# A nanobody against an archaeal riboflavin kinase

The starting design is a 117-residue nanobody that sits against a helix, neighbouring strands and the C-terminal end of its target, a riboflavin kinase (possibly a single domain of it) from Candidatus Thermoplasmatota. All structures and binding effects described here are computed, not measured.

Target sequence: MILEGVVVSGLGRGGHFLSIPHYRRLLSEITGFEPYPGTLNVLVGRDRALSAVLRGLRIPEAVVDGRTYGGAWLAPVEIVGNPEIPAWAILPDRSAHPDQLEIISDRNLRRALGLRDGDRILLRVKSI

Starting nanobody, numbered sequentially rather than by an antibody scheme: QVQLVESGGGLVQAGGSLRLSCAASGITSRIVVTAWYRQDPGKQRALVARIIYDGSIKYDDSVKGRFTISRDNAKNTVHLQMNSLKPEDTAVYYCNAIEKLSLEKYWGQGTQVTVSS

Modelled complex:
Amino acid sequence: MILEGVVVSGLGRGGHFLSIPHYRRLLSEITGFEPYPGTLNVLVGRDRALSAVLRGLRIPEAVVDGRTYGGAWLAPVEIVGNPEIPAWAILPDRSAHPDQLEIISDRNLRRALGLRDGDRILLRVKSI
Amino acid sequence: QVQLVESGGGLVQAGGSLRLSCAASGITSRIVVTAWYRQDPGKQRALVARIIYDGSIKYDDSVKGRFTISRDNAKNTVHLQMNSLKPEDTAVYYCNAIEKLSLEKYWGQGTQVTVSS
């Protein structure tokens, strides 16, 4: 599955799992890289965002220290033209922007790829 | 639900070899991470070797070139071939797995490896 998306601003709001040590460690074990503490937000449309991650991994809803944290779906992606850069797409269950995917990597993707808001990016959804 | 059972530990002379096995049962979805950890007395568990969903493998530097992790998805087993064993390899070794749909981490009971001089 290939997604065409548009880079949008997202001041780290959707990357809540990266701020929780348990989930950050879990993500590093699953992805094989240490996540950079920020996401690249990519507008792809609601149906395409959901279709991209529904066959991926599931983070279930959890209660940590008496607080409920919503779940998410995640899937590995290839950045077309930059296959050496590891990346995963995340769709939180309670996203304020369910038409966007949050992309994580071992590096700041905006800097690494020279991306600005409005730029187009192609993502290949990888099988798990 | 997922149960992991290690085997293959024991006492061996320095320079010898052991093969650890880990059998998984009760799997309800795909295992996407499998690993071996070790625990020394009074210390936290430390990664020895890991295979992730795409087959990528990571080894701790101290075992690289001596240990080989392998996975048989058809039998739901993972192995650790331990060659050129040293006394400092003495520890309890634990099998670890992460399941796709829950991302829960499962642990075996551990198997003792003892390497004598």

In CDR1, Arg30 rests against the target's last residue, Ile128, and hydrogen-bonds to its backbone, while Val32 touches target Leu57. In CDR2, Tyr53 lies on target Pro76, Trp88 and Ile128.

From CDR3, Lys100 runs along target Gly56, Leu57 and Ile128, with hydrogen bonds to the backbone at Arg55 and Arg58. Binder Leu101 touches target Trp73, and Leu103 nestles among target Leu26, Ile30, Leu57, Arg58 and Ile59. Binder Lys105 forms a salt bridge with target Glu29.

## Round 1: I31L

Binder Ile31, in CDR1, has no steady contact with the target. Replacing it with leucine gives a predicted gain, and the variant becomes the current lead.

Leu31 makes no steady contact either. Binder Arg30 stops resting against target Ile128, and binder Lys100 loses its hydrogen bond to target Arg55. The contacts do not explain the gain.

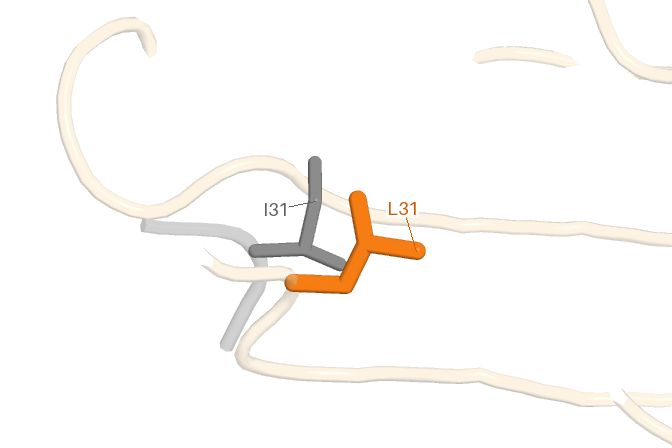
I31L, with the old side chain gray and the new one orange; target residues, blue in these close-ups, are too distant to be drawn. Each close-up shows one of several predicted models, with close polar atoms joined by dashes; the text counts only contacts that most of the models share.

## Round 2: Y53L + I98L

Binder Tyr53 covers target Pro76, Trp88 and Ile128, while Ile98 in CDR3 grazes target Leu26, Glu29 and Ile30. The result is a large predicted loss, so the lead stands.

The variant cannot be placed reliably on the target. Leucine may cover less of the patch than a flat ring does, but either change could be responsible.

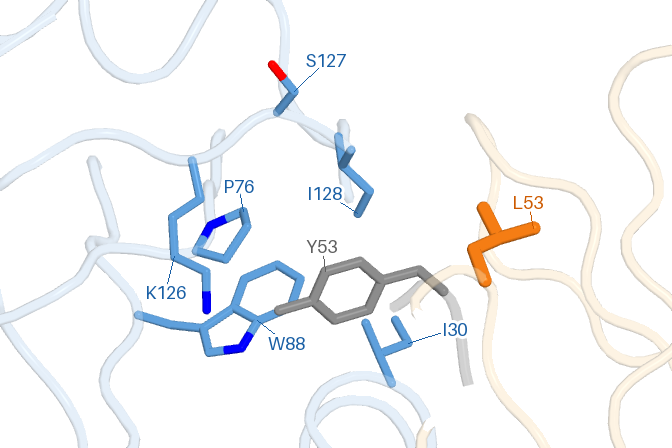
Y53L laid onto the earlier design's pose, with target Ile30, Pro76, Trp88 and Lys126 to Ile128.

## Round 3: V32I + R50M

In the current lead, binder Val32 touches target Ile128, and Arg50 in CDR2 brushes target Ser28, Glu29 and Gly32. This variant is predicted to bind much more weakly and is dropped.

No dependable binding mode emerges. Removing a positive charge near target Glu29 could hurt, as could extra bulk at binder position 32.

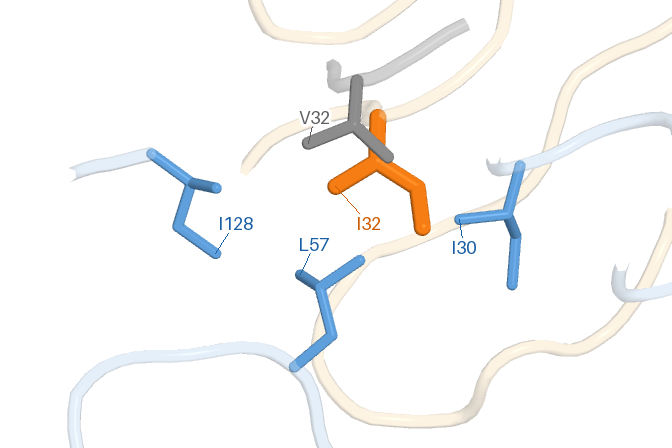
V32I beside target Ile30, Leu57 and Ile128.

## Round 4: I52R + S102T

Binder Ile52 skims the target from Glu29 to Gly32, at the end of the helix, while Ser102 in CDR3 has no steady partner. The pair brings a predicted gain and is carried forward.

Arg52 settles against target Gly32, and Thr102 lightly touches target Arg58 and Pro60. Binder Arg30 returns to target Ile128, binder Val32 meets target Ile30, and framework Tyr37 hydrogen-bonds to target Glu29. A closer fit along the helix may explain the gain, though neither change is isolated.

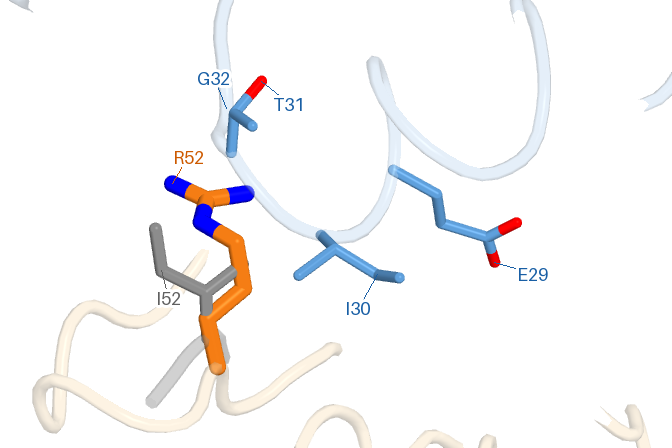
I52R beside target Glu29, Ile30, Thr31 and Gly32.

## Round 5: Y53F + N96R + L101V + L103V

Binder Tyr53 now touches target Ile30 as well as its earlier partners, and Asn96 grazes target Glu29. Binder Leu101 contacts target Trp73, while Leu103 sits among target Tyr23, Leu26, Ile30, Leu57 and Ile59. A large predicted loss follows, and the changes are discarded.

The model finds no convincing placement. Shortening Leu103 could leave a hydrophobic hollow underfilled, but that is only one possibility among four changes.

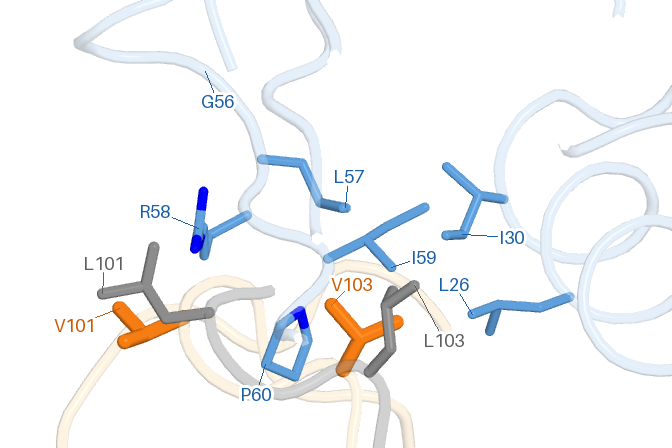
L103V and L101V with target Leu26, Ile30 and Gly56 to Pro60.

## Round 6: I98Y

Binder Ile98 lies against target Glu29 and Ile30. With tyrosine there, the nanobody is predicted to bind far more weakly, and the lead is unchanged.

Tyr98 keeps both partners, reaches target Leu26 and hydrogen-bonds to Glu29. However, binder Val32 loses target Ile30, and binder Tyr37 and Arg50 both lose Glu29. The larger ring probably makes its own contacts at its neighbours' expense.

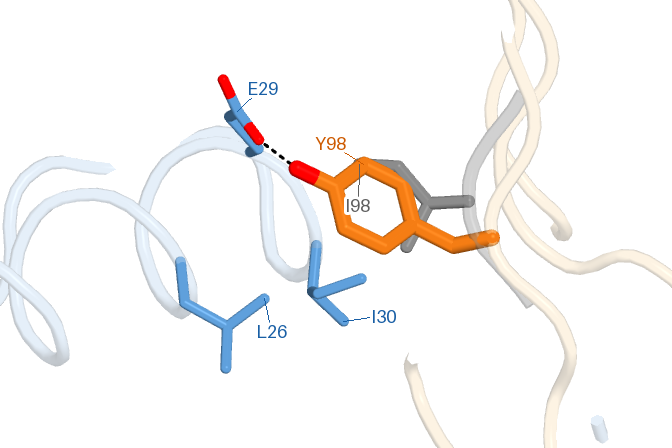
I98Y beside target Leu26, Glu29 and Ile30.

## Round 7: V33S + I98Y

Binder Val33, in CDR1, touches target Ile30, and Ile98 meets the same residue and Glu29. This pairing produces a large predicted loss and is set aside.

Its position on the target is uncertain. Since I98Y alone is costly, tyrosine is the likelier cause, and a smaller residue at position 33 does not compensate.

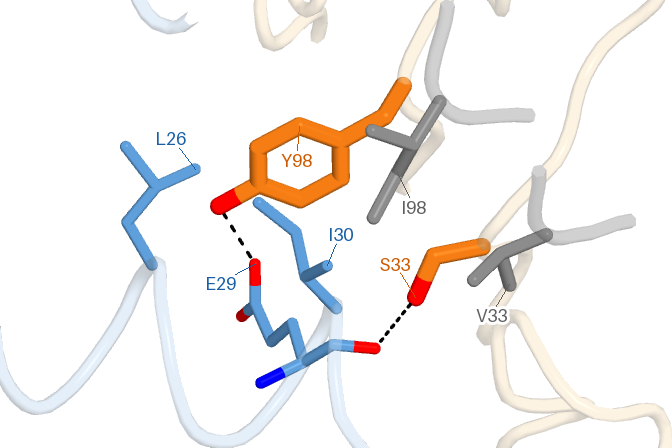
I98Y and V33S with target Leu26, Glu29 and Ile30.

## Round 8: V33S + R52I

Binder Val33 rests on target Ile30, and Arg52 on target Gly32. Predicted binding is about the same after both changes, so the lead stays.

Ser33 hydrogen-bonds to the backbone of target Glu29, and Ile52 keeps the Gly32 contact. Binder Lys100 takes over from Arg30 in bonding to the backbone of target Ile128. Binder Arg30 also stops resting on that residue, and Val32 leaves target Ile30. These exchanges appear to cancel.

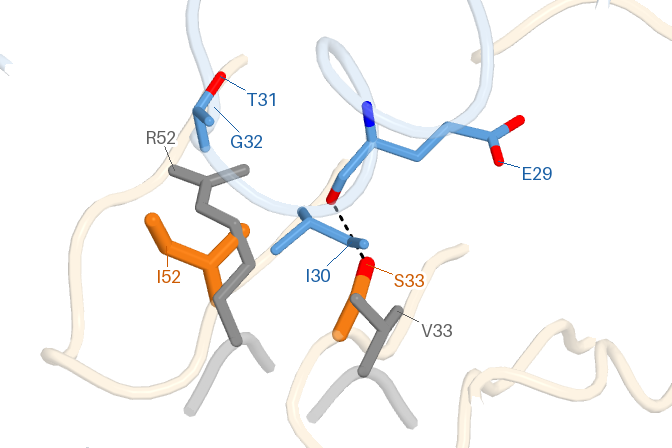
R52I and V33S along target Glu29 to Gly32.

## Round 9: V33S + R52I + G55D + L101A

The previous pair, at target Ile30 and Gly32, returns with two additions. Binder Gly55 in CDR2 has no steady contact, and Leu101 touches target Trp73. The variant is predicted to bind more tightly and becomes the lead.

The exchanges of round 8 recur, and binder Val32 now meets target Ile128. Neither Asp55 nor Ala101 contacts the target steadily. Comparison with round 8 points to one or both additions, perhaps acting through loop shape, and suggests that the Trp73 contact is dispensable.

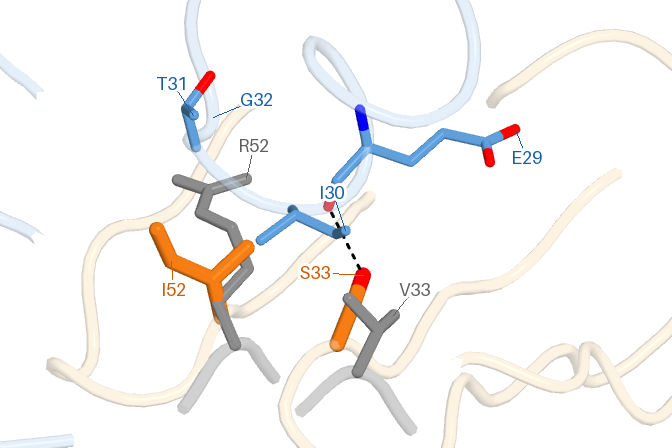
R52I and V33S in the four-change variant, beside target Glu29 to Gly32.

## Round 10: R50H

Binder Arg50 lies against target Glu29. Histidine in its place gives a predicted loss and is not kept.

His50 still touches Glu29 and adds a hydrogen bond to its backbone. Histidine is shorter and mostly uncharged, so arginine's reach and charge probably suit this acidic site better. That would also fit the result with methionine in round 3.

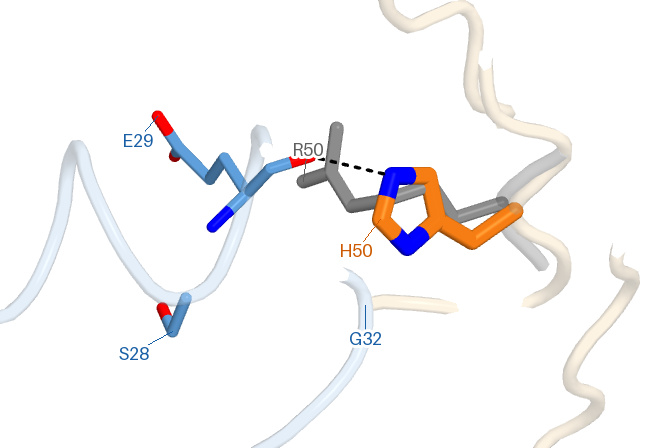
R50H near target Ser28, Glu29 and Gly32.

## Round 11: S33G + T102F

Binder Ser33 hydrogen-bonds to the backbone of target Glu29, while Thr102 now has no steady contact. The predicted loss is large, and the lead remains.

Gly33 has no hydroxyl to make that bond, and Phe102 only brushes target Pro60. At target Ile128, binder Val32 and Lys100 let go as Arg30 regains its hydrogen bond. The missing hydroxyl, a looser backbone or a largely exposed ring could each contribute.

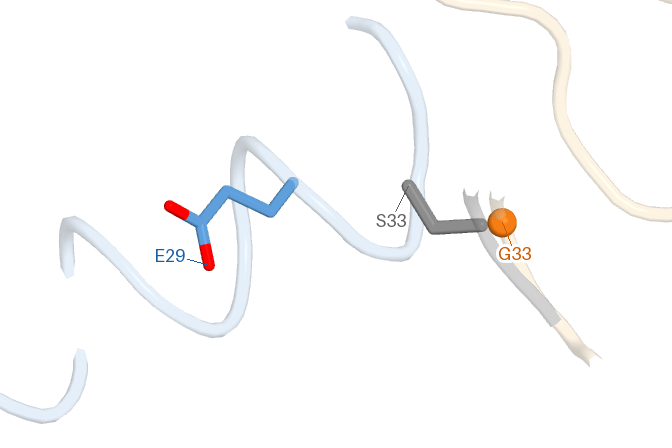
S33G beside target Glu29.

## Round 12: Y53R

Binder Tyr53 spans target Pro76, Trp88 and Ile128. The arginine variant is predicted to bind much more weakly and goes no further.

Arg53 keeps Pro76 and Ile128 but loses Trp88, and it brings a positive charge close to target Lys126. Binder Lys100 loses its bond to Ile128, although Ile52 gains target Ile30. Poorer coverage of the hydrophobic patch and charge repulsion are the likely causes.

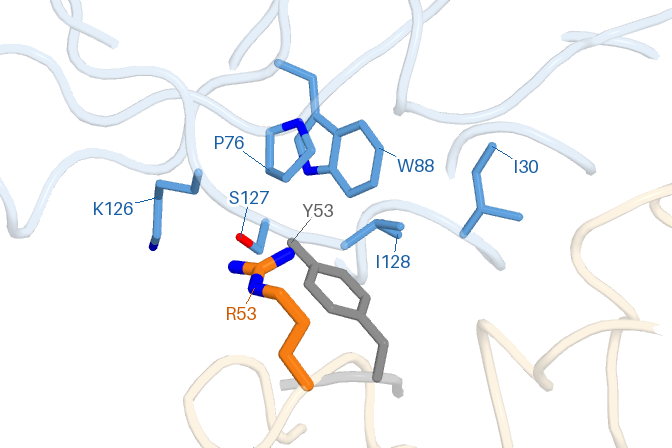
Y53R with target Ile30, Pro76, Trp88 and Lys126 to Ile128.

## Round 13: T34A + I52V

Binder Thr34 has no steady target contact, and Ile52 touches target Gly32. Trimming both yields a predicted gain and a new lead.

Ala34 makes no steady contact, while Val52 touches both target Thr31 and Gly32. The shorter side chain may fit the end of the helix more snugly, though an indirect effect of alanine is also possible.

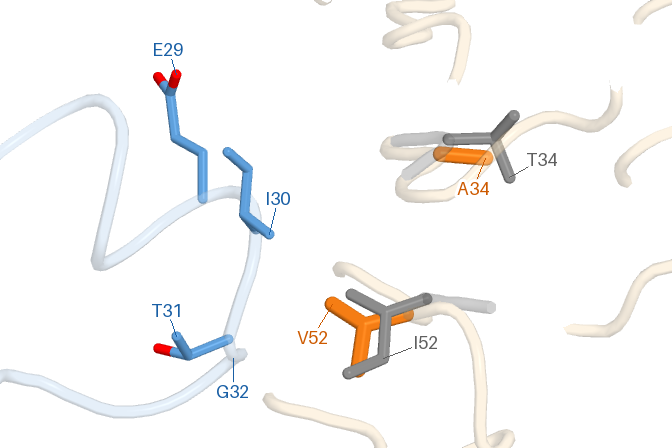
I52V and T34A near target Glu29 to Gly32.

## Round 14: T28D + A34S + V52I + K100A

Binder Thr28 and Ala34 lack steady contacts, and Val52 touches target Thr31 and Gly32. Binder Lys100 lies along target Leu57 and Ile128, bonding to the latter's backbone. Together the changes give a predicted loss and are not adopted.

Asp28 and Ser34 find no steady partner, and Ile52 retains only Thr31. Ala100 merely grazes Leu57, and binder Val32 shifts from target Ile128 to Ile30. A weaker hold on the target's C-terminus is a plausible cause, though it is not tested separately.

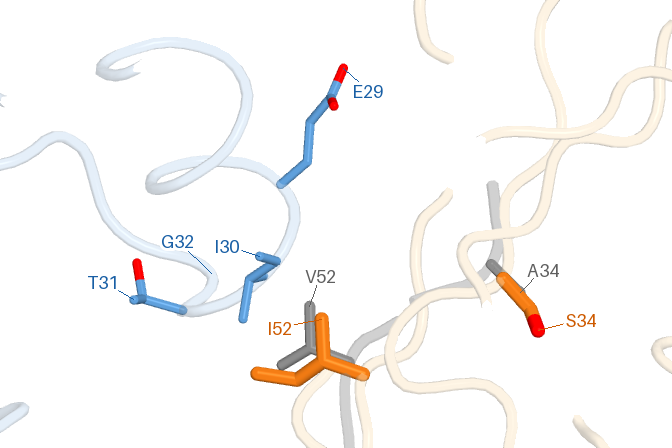
V52I and A34S near target Glu29 to Gly32.

## Round 15: Y53W + K58Q

Binder Tyr53 sits on target Pro76, Trp88 and Ile128, and Lys58 skims target Gly32. Predicted binding is essentially unchanged, and the current lead is retained.

Trp53 keeps those partners and reaches target Lys126, while Gln58 skims Gly32 as before. The patch seems to accept a larger aromatic ring without evident benefit.

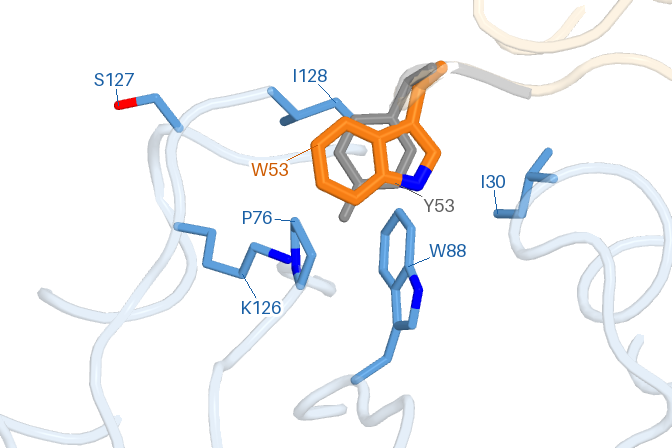
Y53W with target Ile30, Pro76, Trp88 and Lys126 to Ile128.

## Round 16: Y53I + L103V

Binder Tyr53 covers its usual patch, and Leu103 fits among target Ile30, Leu57 and Ile59. This variant is predicted to bind more weakly, so it is passed over.

Ile53 keeps target Trp88 and Ile128 but loses Pro76, and Val103 touches only target Leu26. Binder Val32 moves from target Ile128 to Ile30 and Leu57. Both replacements are hydrophobic, yet they appear too small to fill their sites.

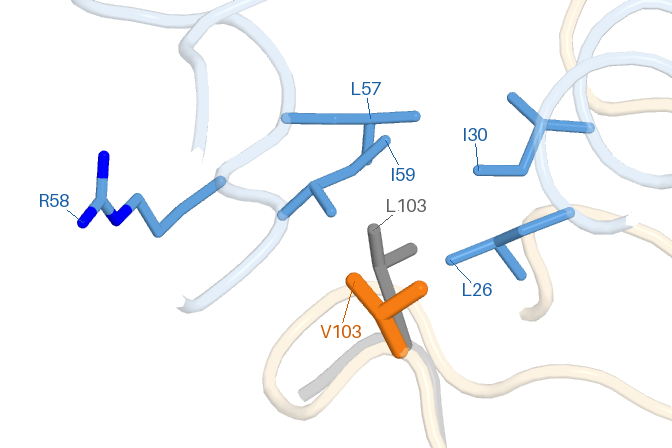
L103V with target Leu26, Ile30, Leu57, Arg58 and Ile59.

## Round 17: V52G + Y53D

Binder Val52 meets target Thr31 and Gly32, next to Tyr53 on target Pro76, Trp88 and Ile128. Changing both causes a large predicted loss, and the lead holds.

No trustworthy complex is obtained. Glycine removes a side chain and aspartate puts a charge where a ring met a nonpolar surface, so both may weaken the hold of CDR2.

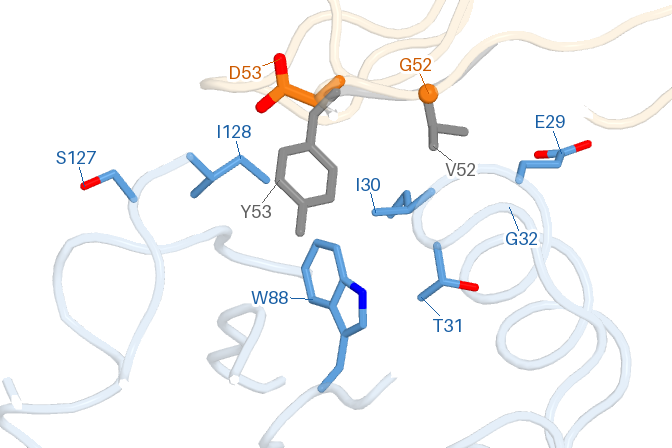
Y53D and V52G laid onto the earlier design's pose, with target Glu29 to Gly32, Trp88, Ser127 and Ile128.

## The final design

The best design overall is the lead from round 13, carrying I31L + V33S + T34A + I52V + G55D + L101A + S102T relative to the start. It is predicted to bind far more tightly than the starting nanobody, and its interface is modelled with confidence.

Final sequence: QVQLVESGGGLVQAGGSLRLSCAASGITSRLVSAAWYRQDPGKQRALVARIVYDDSIKYDDSVKGRFTISRDNAKNTVHLQMNSLKPEDTAVYYCNAIEKATLEKYWGQGTQVTVSS

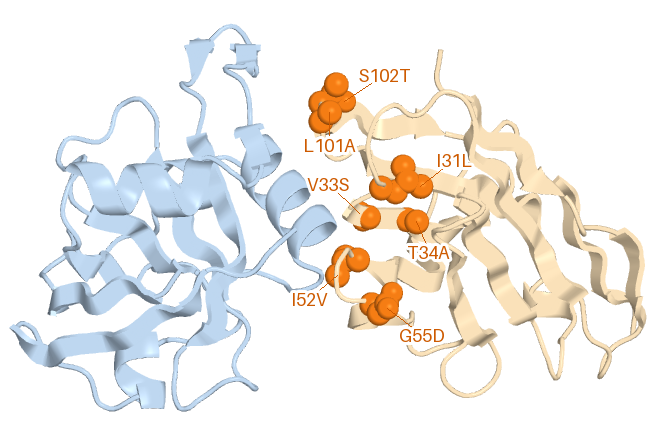
The final complex, with the target pale blue, the binder pale orange and side chains that differ from the start as orange spheres.

## What this target wants from a binder

The predictions favor filling two hydrophobic sites. Target Pro76, Trp88 and Ile128 suit an aromatic residue at binder position 53, tyrosine or apparently tryptophan. Target Ile30, Leu57 and Ile59 suit leucine at binder position 103, although valine is tried there only alongside other changes.

Around target Glu29, the favored arrangement is polar, with binder Arg50 alongside, Lys105 in a salt bridge and Ser33 bonded to the backbone. A compact valine at binder position 52 fits target Thr31 and Gly32. Binder Val32 and Lys100 hold the terminal Ile128, the lysine combining nonpolar contact with a hydrogen bond.

The single changes argue against arginine at binder position 53, tyrosine at 98 and histidine at 50, and the combined ones caution against shrinking 53, 100 or 103. An added hydrogen bond may not repay displaced neighbours or a lost charge. Positions without steady contact also deserve attention, since leucine at binder position 31 improves predicted binding on its own.